User: A phenylalanine on one of the target's strands stands out in this site, among acidic and small hydrophobic neighbours. The target is a nuclear transport factor 2 family protein from Mycolicibacterium, possibly one domain of it, and the binder is a nanobody.

Target: MHRQAGVPAAQSEIETFVAGWAQFWAAPGDASGVHDLVTDEVILNWPGATEPIRGRDAYAERLGAAVQLIPDLTLSVVDFAHRDGLLMLAWEARGTIGGELRRWPGVDRFRLHGTRSAETTVVFDTGAVAPAAPSPRR

Starting binder: QVQLVESGGGLVQPGRSLRLSCAASGYIFSRLVMAWYRQAPGKQRELVASILSETAPKYADSVKGRFTISRDNGKNTVYLQMNSLKPEDTAVYYCNVLGRDYWGQGTQVTVSS

Folding the sequences together gives this model.
């Protein structure tokens, strides 16, 4: 059964999305697998960005860049809550930065259409991923 | 931090069954995506199964139809029912939160005639 745009995701669809998100982030590879988690016209709001990233391919490219910078990056689910198709998912990331293993928390806010995100807002303290070495280029 | 303890391994003949348990401590267990992994001697650890809810468990191709992952949120426990065991299922089995890199002792499963 197809769900029209704008109708809030059901509980089972939320759980399907969270499971898929967790699967993706446990082994992100080149990030192309994120295509299965987002709508064709998805919007991604990244910390510090002045403009949203639009479209499935651009979304995958942004996450691919993150994985290239931190090749052992993984995220895991800590908790989540949802209402009316809006999902707030708390996560813990880990990865090696400047030769040291780091862990940092964050939250993604998703607007879900079915089992896919139509809009993702990523929130974490970008200082957590700054190298300890002298000021790197952004 | 969630602490996880695996149990239920043993030595069994091919074709037999085993049921592994993973006892978790901590709160918010029902919101964690739990997984079973295995590692055979000399090989990399591989994901076997994962579950958030009973409606959408996921399995490695090598175990589909033979293994079933389940959970009991009231007991903070995740299970792996392993049917039709083969010698190639011999490994140390670990449970974890999917995506975490902290590992316990695991539980040894040996399938041998």
């Amino acid at each position: 059964m197809h769900r029209q745009a704008g109708v809030p995701a059901a509980q089972s669809e939320i759980e399907t999305f969270v499971a898929g998100w967790a699967q993706f982030w446990a082994a992100p590879g080149d990030a192309s697998g994120v295509h299965d988690l987002v709508t064709d016209e998805v919007i991604l709001n990244w910390p510090g960005a002045t403009e949203p990233i639009r479209g499935r391919d651009a979304y995958a490219e942004r996450l691919g860049a993150a994985v290239q910078l931190i090749p052992d990056l993984t995220l895991s689910v800590v908790d989540f809550a949802h209402r009316d198709g809006l999902l707030m998912l708390a996560w813990e990331a880990r990865g090696t930065i400047g030769g040291e293993l780091r862990r940092w928390p964050g939250v993604d806010r998703f607007r879900l259409h079915g089992t896919r995100s139509a809009e993702t807002t990523v929130v974490f303290d970008t200082g957590a991923v700054a190298p300890a070495a002298p000021s790197p280029r952004r | 931090q969630v602490q996880l303890v695996e149990s239920g391994g043993g030595l069994v003949q091919p074709g037999r069954s085993l049921r592994l348990s993973c006892a978790a401590s901590g709160y918010i267990f029902s919101r964690l995506v739990m997984a079973w992994y295995r590692q055979a001697p000399g090989k990399q650890r591989e994901l076997v199964a994962s579950i958030l809810s009973e409606t959408a468990p996921k399995y490695a191709d090598s175990v589909k139809g033979r293994f079933t992952i389940s959970r009991d949120n009231g007991k903070n426990t995740v299970y792996l029912q392993m049917n039709s065991l083969k010698p190639e299922d011999t490994a140390v089995y670990y449970c974890n939160v999917l995506g975490r890199d902290y590992w316990g002792q695991g539980t040894q499963v040996t399938v041998s005639s």

How do they meet?

Advisor: Every structure and binding effect here is predicted rather than measured. Numbering is sequential along each chain, with no antibody scheme. That phenylalanine is the target's Phe80. The site combines a helical face, from Glu15 to Ala26, with strands carrying Thr74 through Phe80, Glu92, Arg94 and Arg103. The binder's CDR1 lies against the strands, while CDR2 and CDR3 reach both surfaces. Each step edits the template, meaning the best binder so far.

User: Say we engineer in isoleucine 28 to glycine, leucine 32 to tryptophan, leucine 98 to valine and glycine 99 to alanine. Gain, loss or no real change?

Advisor: A large predicted loss. In the template, CDR1's Ile28 and Leu32 rest on the target's Asp79 and Val78. In CDR3, Leu98 covers the target helix at Ala22, Gln23 and Ala26, and Gly99 makes a backbone hydrogen bond to the target's Thr74. The variant has no reliable placement, and no single edit can be blamed.

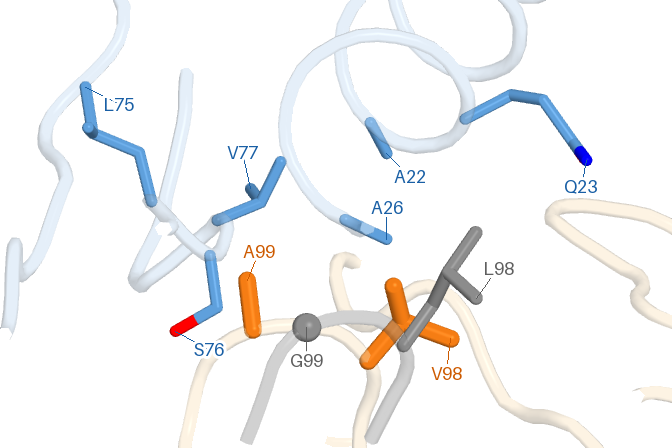
Leucine 98 to valine and glycine 99 to alanine, overlaid on the template's pose near the target's Ala22, Ala26 and Ser76, with old side chains gray, new ones orange and target residues blue. The close-ups each come from a single predicted structure, whose polar contacts are dashed; the discussion ignores those that don't recur across predictions.

User: Would valine 97 to leucine make it bind any differently from the template?

Advisor: Yes, far more weakly in the prediction. Val97, in CDR3, only grazes the target's Ser76 and Val77, and leucine keeps no stable contact. So small a contact hardly explains the drop; perhaps valine helps shape the loop.

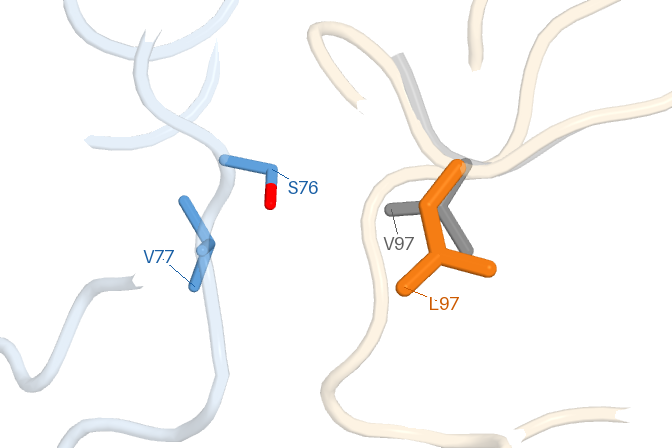
Valine 97 to leucine beside the target's Ser76 and Val77.

User: Would leucine 32 to isoleucine be a setback?

Advisor: Yes, predicted binding worsens. Leucine lies against the target's Val78, whereas isoleucine merely brushes Val77 and Val78. The two are the same size, but isoleucine branches nearer the backbone, which may fit less well.

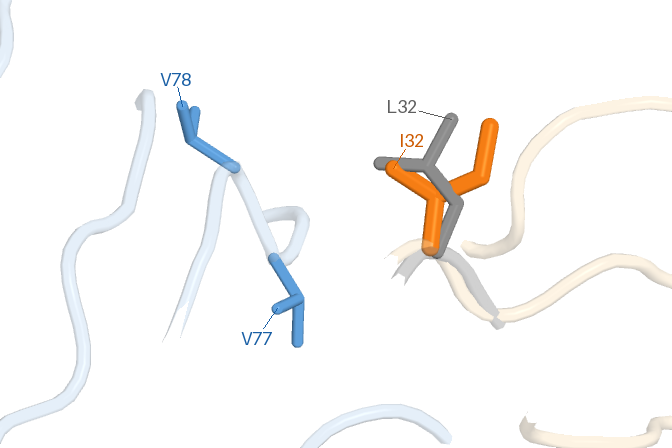
Leucine 32 to isoleucine near the target's Val77 and Val78.

User: I'm deciding whether to order a variant with leucine 32 to serine, lysine 58 to arginine, leucine 98 to methionine and arginine 100 to lysine. Better or worse than the template?

Advisor: Better; predicted binding improves, and this becomes the template. Ser32 gives up the packing on the target's Val78 and only skims Val77, but the binder's Phe29 now meets Val78. In CDR2, Lys58 hardly reached the target's Gln23; arginine hydrogen-bonds to it and rests on Ala19. Met98 keeps leucine's helix contacts. In CDR3, Arg100 just grazed the target's Ser76; lysine lies against it and forms a salt bridge with Glu92, despite the like charge of Arg103 nearby.

The binder's Leu47 and Ala56 also gain contacts, with the target's Gln23 and Glu15 respectively. The edits share the credit.

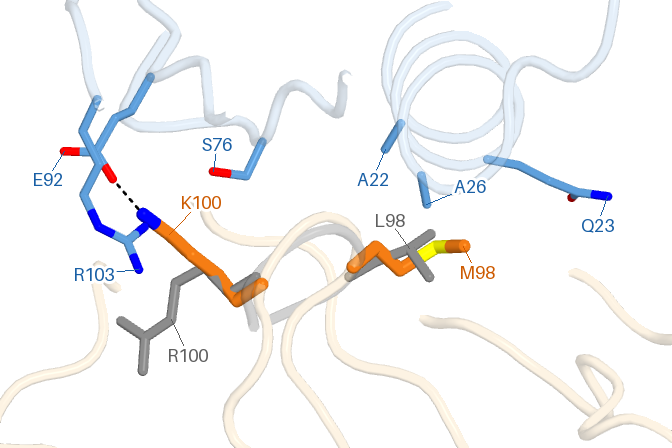
Leucine 98 to methionine and arginine 100 to lysine, with the target's Ala22, Gln23, Ala26, Ser76, Glu92 and Arg103.

User: Say we introduce phenylalanine 29 to tyrosine. Gain, loss or no real change?

Advisor: A predicted gain, so Tyr29 joins the template. Either ring sits on the target's Val78, in a CDR1 contact. The binder's Arg31 picks up a hydrogen bond to the backbone of the target's Phe80, while the binder's Ser53 and Arg58 lose theirs to the target's Glu15 and Gln23. The added hydroxyl has no evident partner, so the contacts leave the gain partly unexplained.

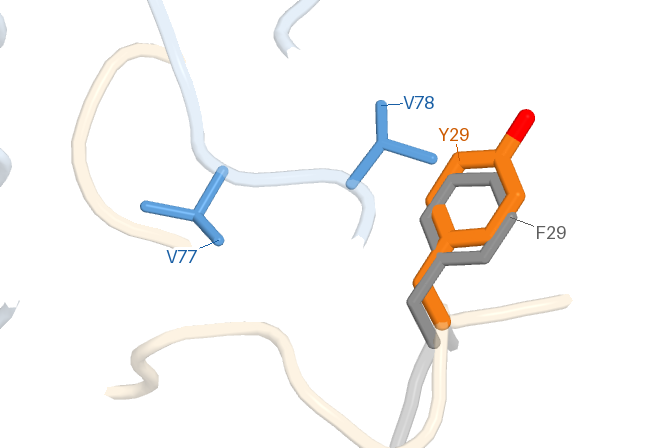
Phenylalanine 29 to tyrosine beside the target's Val77 and Val78.

User: Would tyrosine 29 to phenylalanine, serine 32 to methionine, threonine 55 to proline and lysine 100 to tyrosine together change binding?

Advisor: Yes, it is predicted to be much weaker. Phe29 slips off the target's Val78, Met32 only skims Val77 as serine did, and Pro55 loses CDR2 threonine's faint touch on Glu15. Tyr100 still lies on the target's Ser76, hydrogen-bonding through its backbone, but cannot replace lysine's salt bridge to Glu92. That lost charge may contribute. Hydrogen bonds gained elsewhere do not compensate.

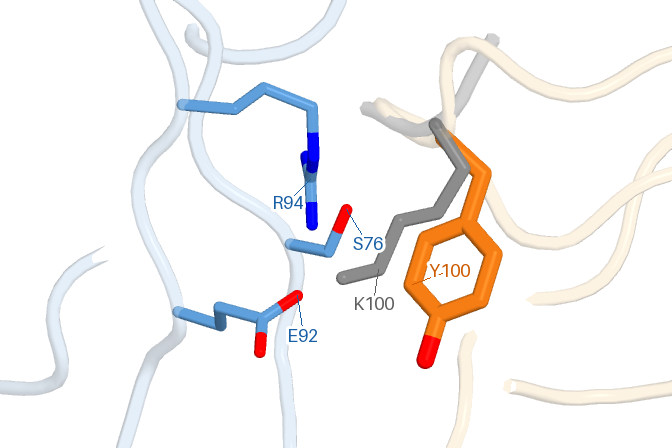
Lysine 100 to tyrosine near the target's Ser76, Glu92 and Arg94.

User: Would serine 32 to threonine, arginine 58 to serine, methionine 98 to glutamine and arginine in place of lysine 100 be a setback?

Advisor: Yes, a severe one in the prediction. Thr32 loses serine's light touch on the target's Val77, and Ser58 meets Gln23 instead of Ala19. Gln98 trades methionine's helix packing for a hydrogen bond to the backbone of the target's Ala22. Arg100 keeps its charge but holds neither Ser76 nor Glu92 on the target. The binder's Tyr29 and Gly99 also lose their usual partners, suggesting a broad shift.

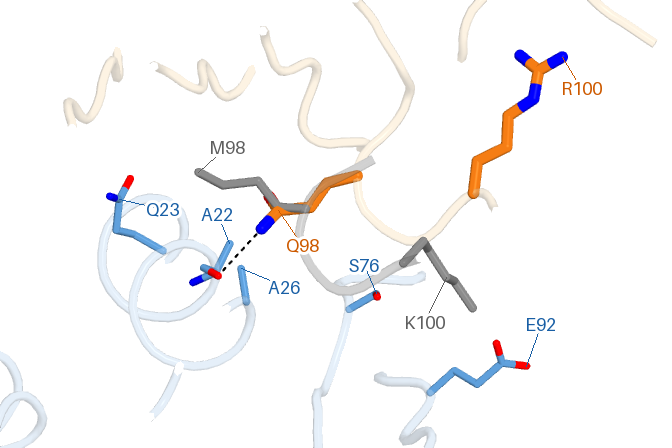
Methionine 98 to glutamine and lysine 100 to arginine, with the target's Ala22, Gln23, Ala26, Ser76 and Glu92.

User: I'm considering ordering tyrosine 29 to isoleucine. Better or worse than the template?

Advisor: Worse; predicted binding drops. Isoleucine fails to hold the target's Val78, and the binder's Arg31 comes away from the target's Phe80, although the binder's Ser53 and Arg58 regain their hydrogen bonds. A ring probably offers reach that the shorter side chain lacks.

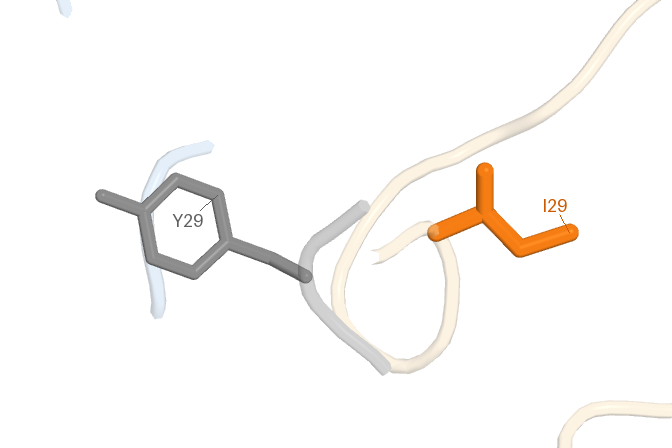
Tyrosine 29 to isoleucine, with the template overlaid on the new pose and no target residue close enough to draw.

User: Say we engineer in leucine 52 to histidine, threonine 55 to tyrosine, alanine 56 to arginine and glycine 99 to phenylalanine. Gain, loss or no real change?

Advisor: A large predicted loss. The template's Leu52, in CDR2, bridges the target's helix and strand by touching Glu15, Val18 and Phe80. Its Thr55 and Ala56 sit by the target's Glu15, and Gly99 bonds to Thr74. No dependable pose emerges for the variant, so added polarity or bulk are only possible causes.

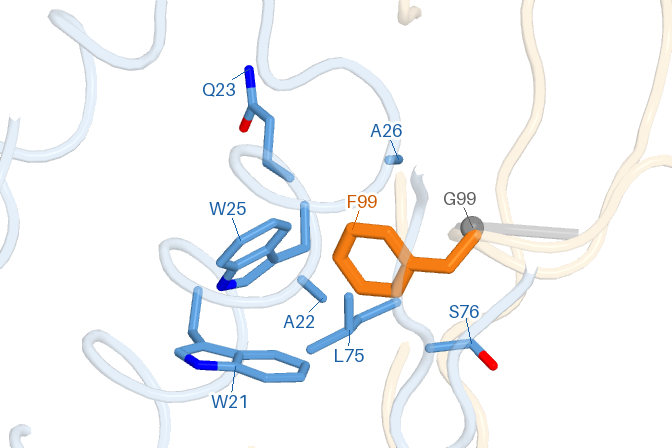
Glycine 99 to phenylalanine, overlaid on the template's pose near the target's Trp21, Trp25, Ala26 and Leu75.

User: Would arginine 31 to threonine, leucine 52 to isoleucine, alanine 56 to arginine and aspartate 101 to asparagine alter binding?

Advisor: Yes, it is expected to weaken sharply. The edits remove two salt bridges, from CDR1's Arg31 to the target's Asp79 and from CDR3's Asp101 to the target's Arg94. They also change both binder residues resting on the target's Glu15. The pose becomes uncertain, and the causes cannot be separated.

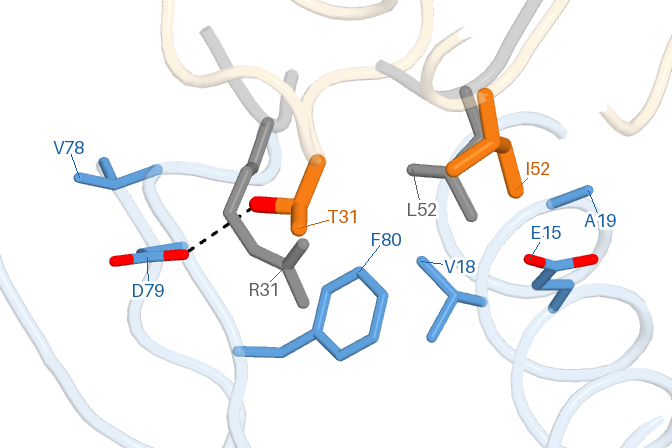
Leucine 52 to isoleucine and arginine 31 to threonine, near the target's Glu15, Val18, Asp79 and Phe80.

User: Would aspartate 101 to glutamate be a setback?

Advisor: No, the prediction is more like standing still, and the template keeps aspartate. Both acids lie against the target's Arg94 and form the salt bridge. Arginine's flexibility plausibly accommodates the extra carbon.

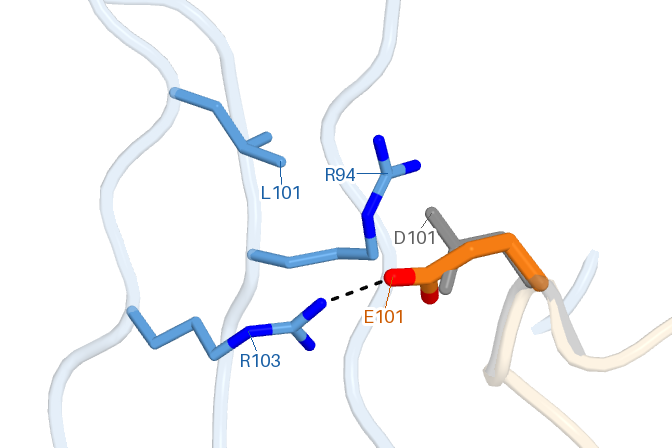
Aspartate 101 to glutamate beside the target's Arg94 and Arg103.

User: I'm weighing an order for arginine 31 to tyrosine. Better or worse than the template?

Advisor: Worse; modelled binding falls. Tyrosine still covers the target's Asp79 and Phe80, but loses the salt bridge to the first and the hydrogen bond to the second's backbone. Packing alone seems insufficient here.

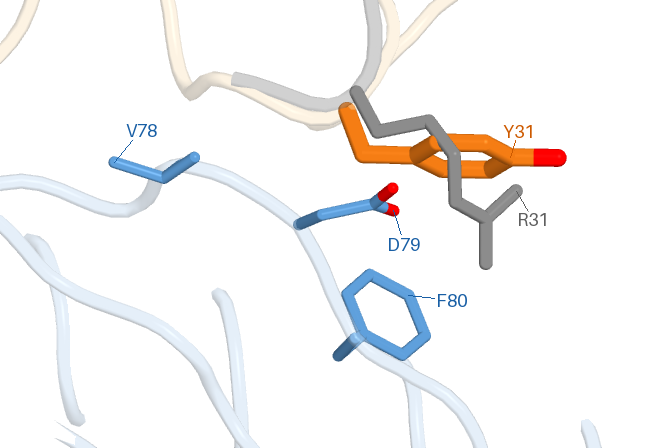
Arginine 31 to tyrosine with the target's Val78, Asp79 and Phe80.

User: Say we introduce glycine 99 to glutamine. Gain, loss or no real change?

Advisor: A large predicted loss. The template bonds to the target's Thr74 through this residue's backbone, yet this edit alone leaves no credible pose. There may be no room for a side chain, or the loop may need a bend that glycine adopts most easily.

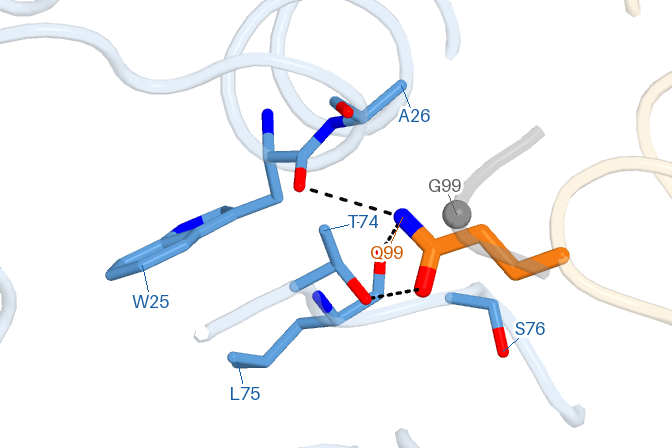
Glycine 99 to glutamine near the target's Trp25, Ala26, Thr74, Leu75 and Ser76.

User: Would arginine 31 to tyrosine, serine 32 to tyrosine, arginine 58 to threonine and glycine 99 to histidine make any difference?

Advisor: Yes, predicted binding is far weaker. The edits remove the charge facing the target's Asp79, put a ring where serine skimmed Val77, shorten the side chain on Ala19 and replace the glycine at Thr74. No placement is trustworthy. Tyr31 and loss of Gly99 each hurt separately, so both are suspects.

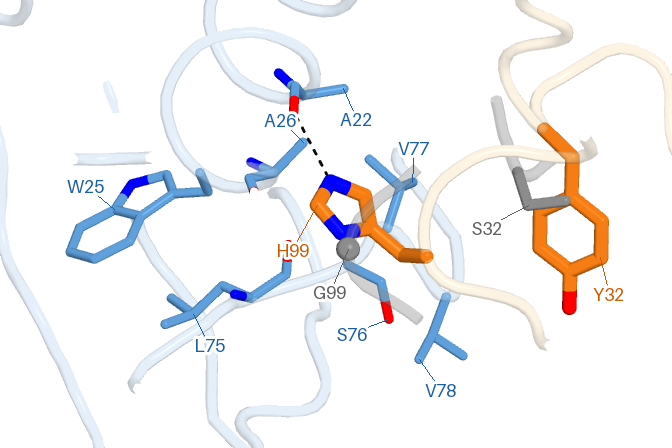
Glycine 99 to histidine and serine 32 to tyrosine, near the target's Trp25, Ala26, Val77 and Val78.

User: Would methionine 98 to isoleucine be a setback?

Advisor: Yes, predicted binding worsens greatly. Isoleucine keeps the target's Ala22 and Ala26 but loses Gln23. Leucine and methionine both reach all three, so branching next to the backbone may suit this helical face poorly.

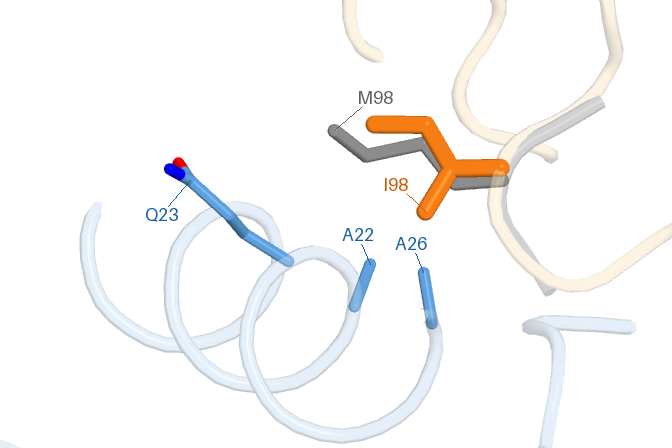
Methionine 98 to isoleucine against the target's Ala22, Gln23 and Ala26.

User: I'm deciding on a variant with arginine 31 to lysine, serine 32 to glycine, glycine 99 to tyrosine and aspartate 101 to glutamate. Better or worse than the template?

Advisor: Much worse, as predicted binding goes. The charges facing the target's Asp79 and Arg94 are preserved, and serine had little hold on Val77, yet no convincing pose remains. Glu101 alone was neutral. Replacing the glycine that bonds to the target's Thr74 is the likeliest cause, though it is not isolated here.

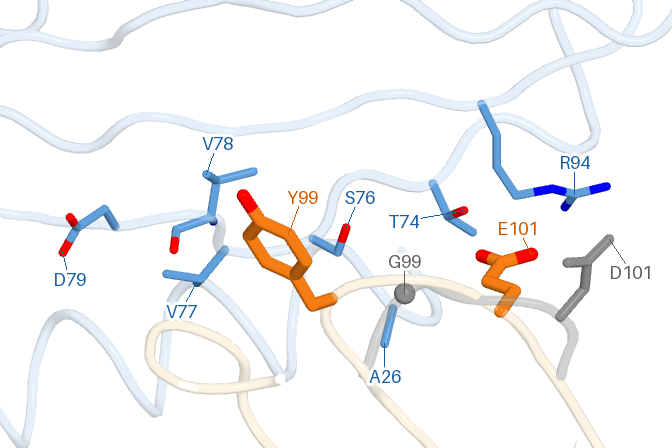
Glycine 99 to tyrosine and aspartate 101 to glutamate, overlaid on the template's pose near the target's Ala26, Thr74, Ser76 and Arg94.

User: Which design comes out best?

Advisor: The template from the fifth step, carrying Tyr29, Ser32, Arg58, Met98 and Lys100. It is predicted to bind far better than the start, with a confidently modelled interface.

Final binder: QVQLVESGGGLVQPGRSLRLSCAASGYIYSRSVMAWYRQAPGKQRELVASILSETAPRYADSVKGRFTISRDNGKNTVYLQMNSLKPEDTAVYYCNVMGKDYWGQGTQVTVSS

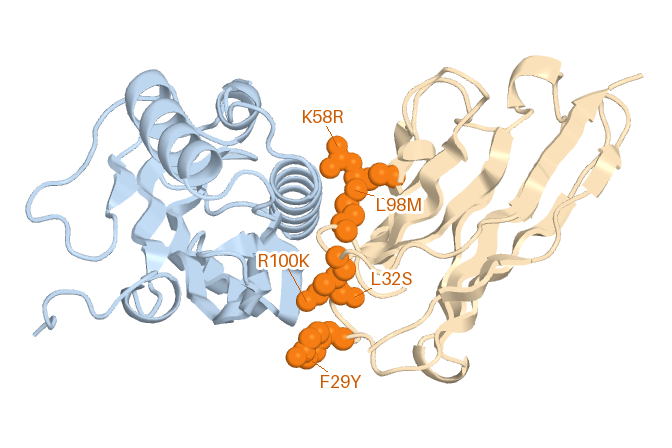
The final complex, with the target pale blue, the binder pale orange and side chains that differ from the start as orange spheres.

User: What does this target want from a binder?

Advisor: Along the target's strands, the predictions favor tyrosine at binder position 29 on Val78, arginine at 31 for Asp79 and Phe80, glycine at 99 by Thr74, and either acid at 101 for Arg94. On the target's helix, they favor methionine or leucine at 98 across Ala22, Gln23 and Ala26. The binder's Lys100 pairing with the target's Glu92, Arg58 on Ala19 and Leu52 between Val18 and Phe80 also belong to the best interface, though none is tested alone.

The predictions argue against isoleucine at binder positions 29, 32 or 98, leucine at 97 and tyrosine at 31. Every variant that replaces Gly99 loses a reliable pose, so they favor leaving that position without a side chain.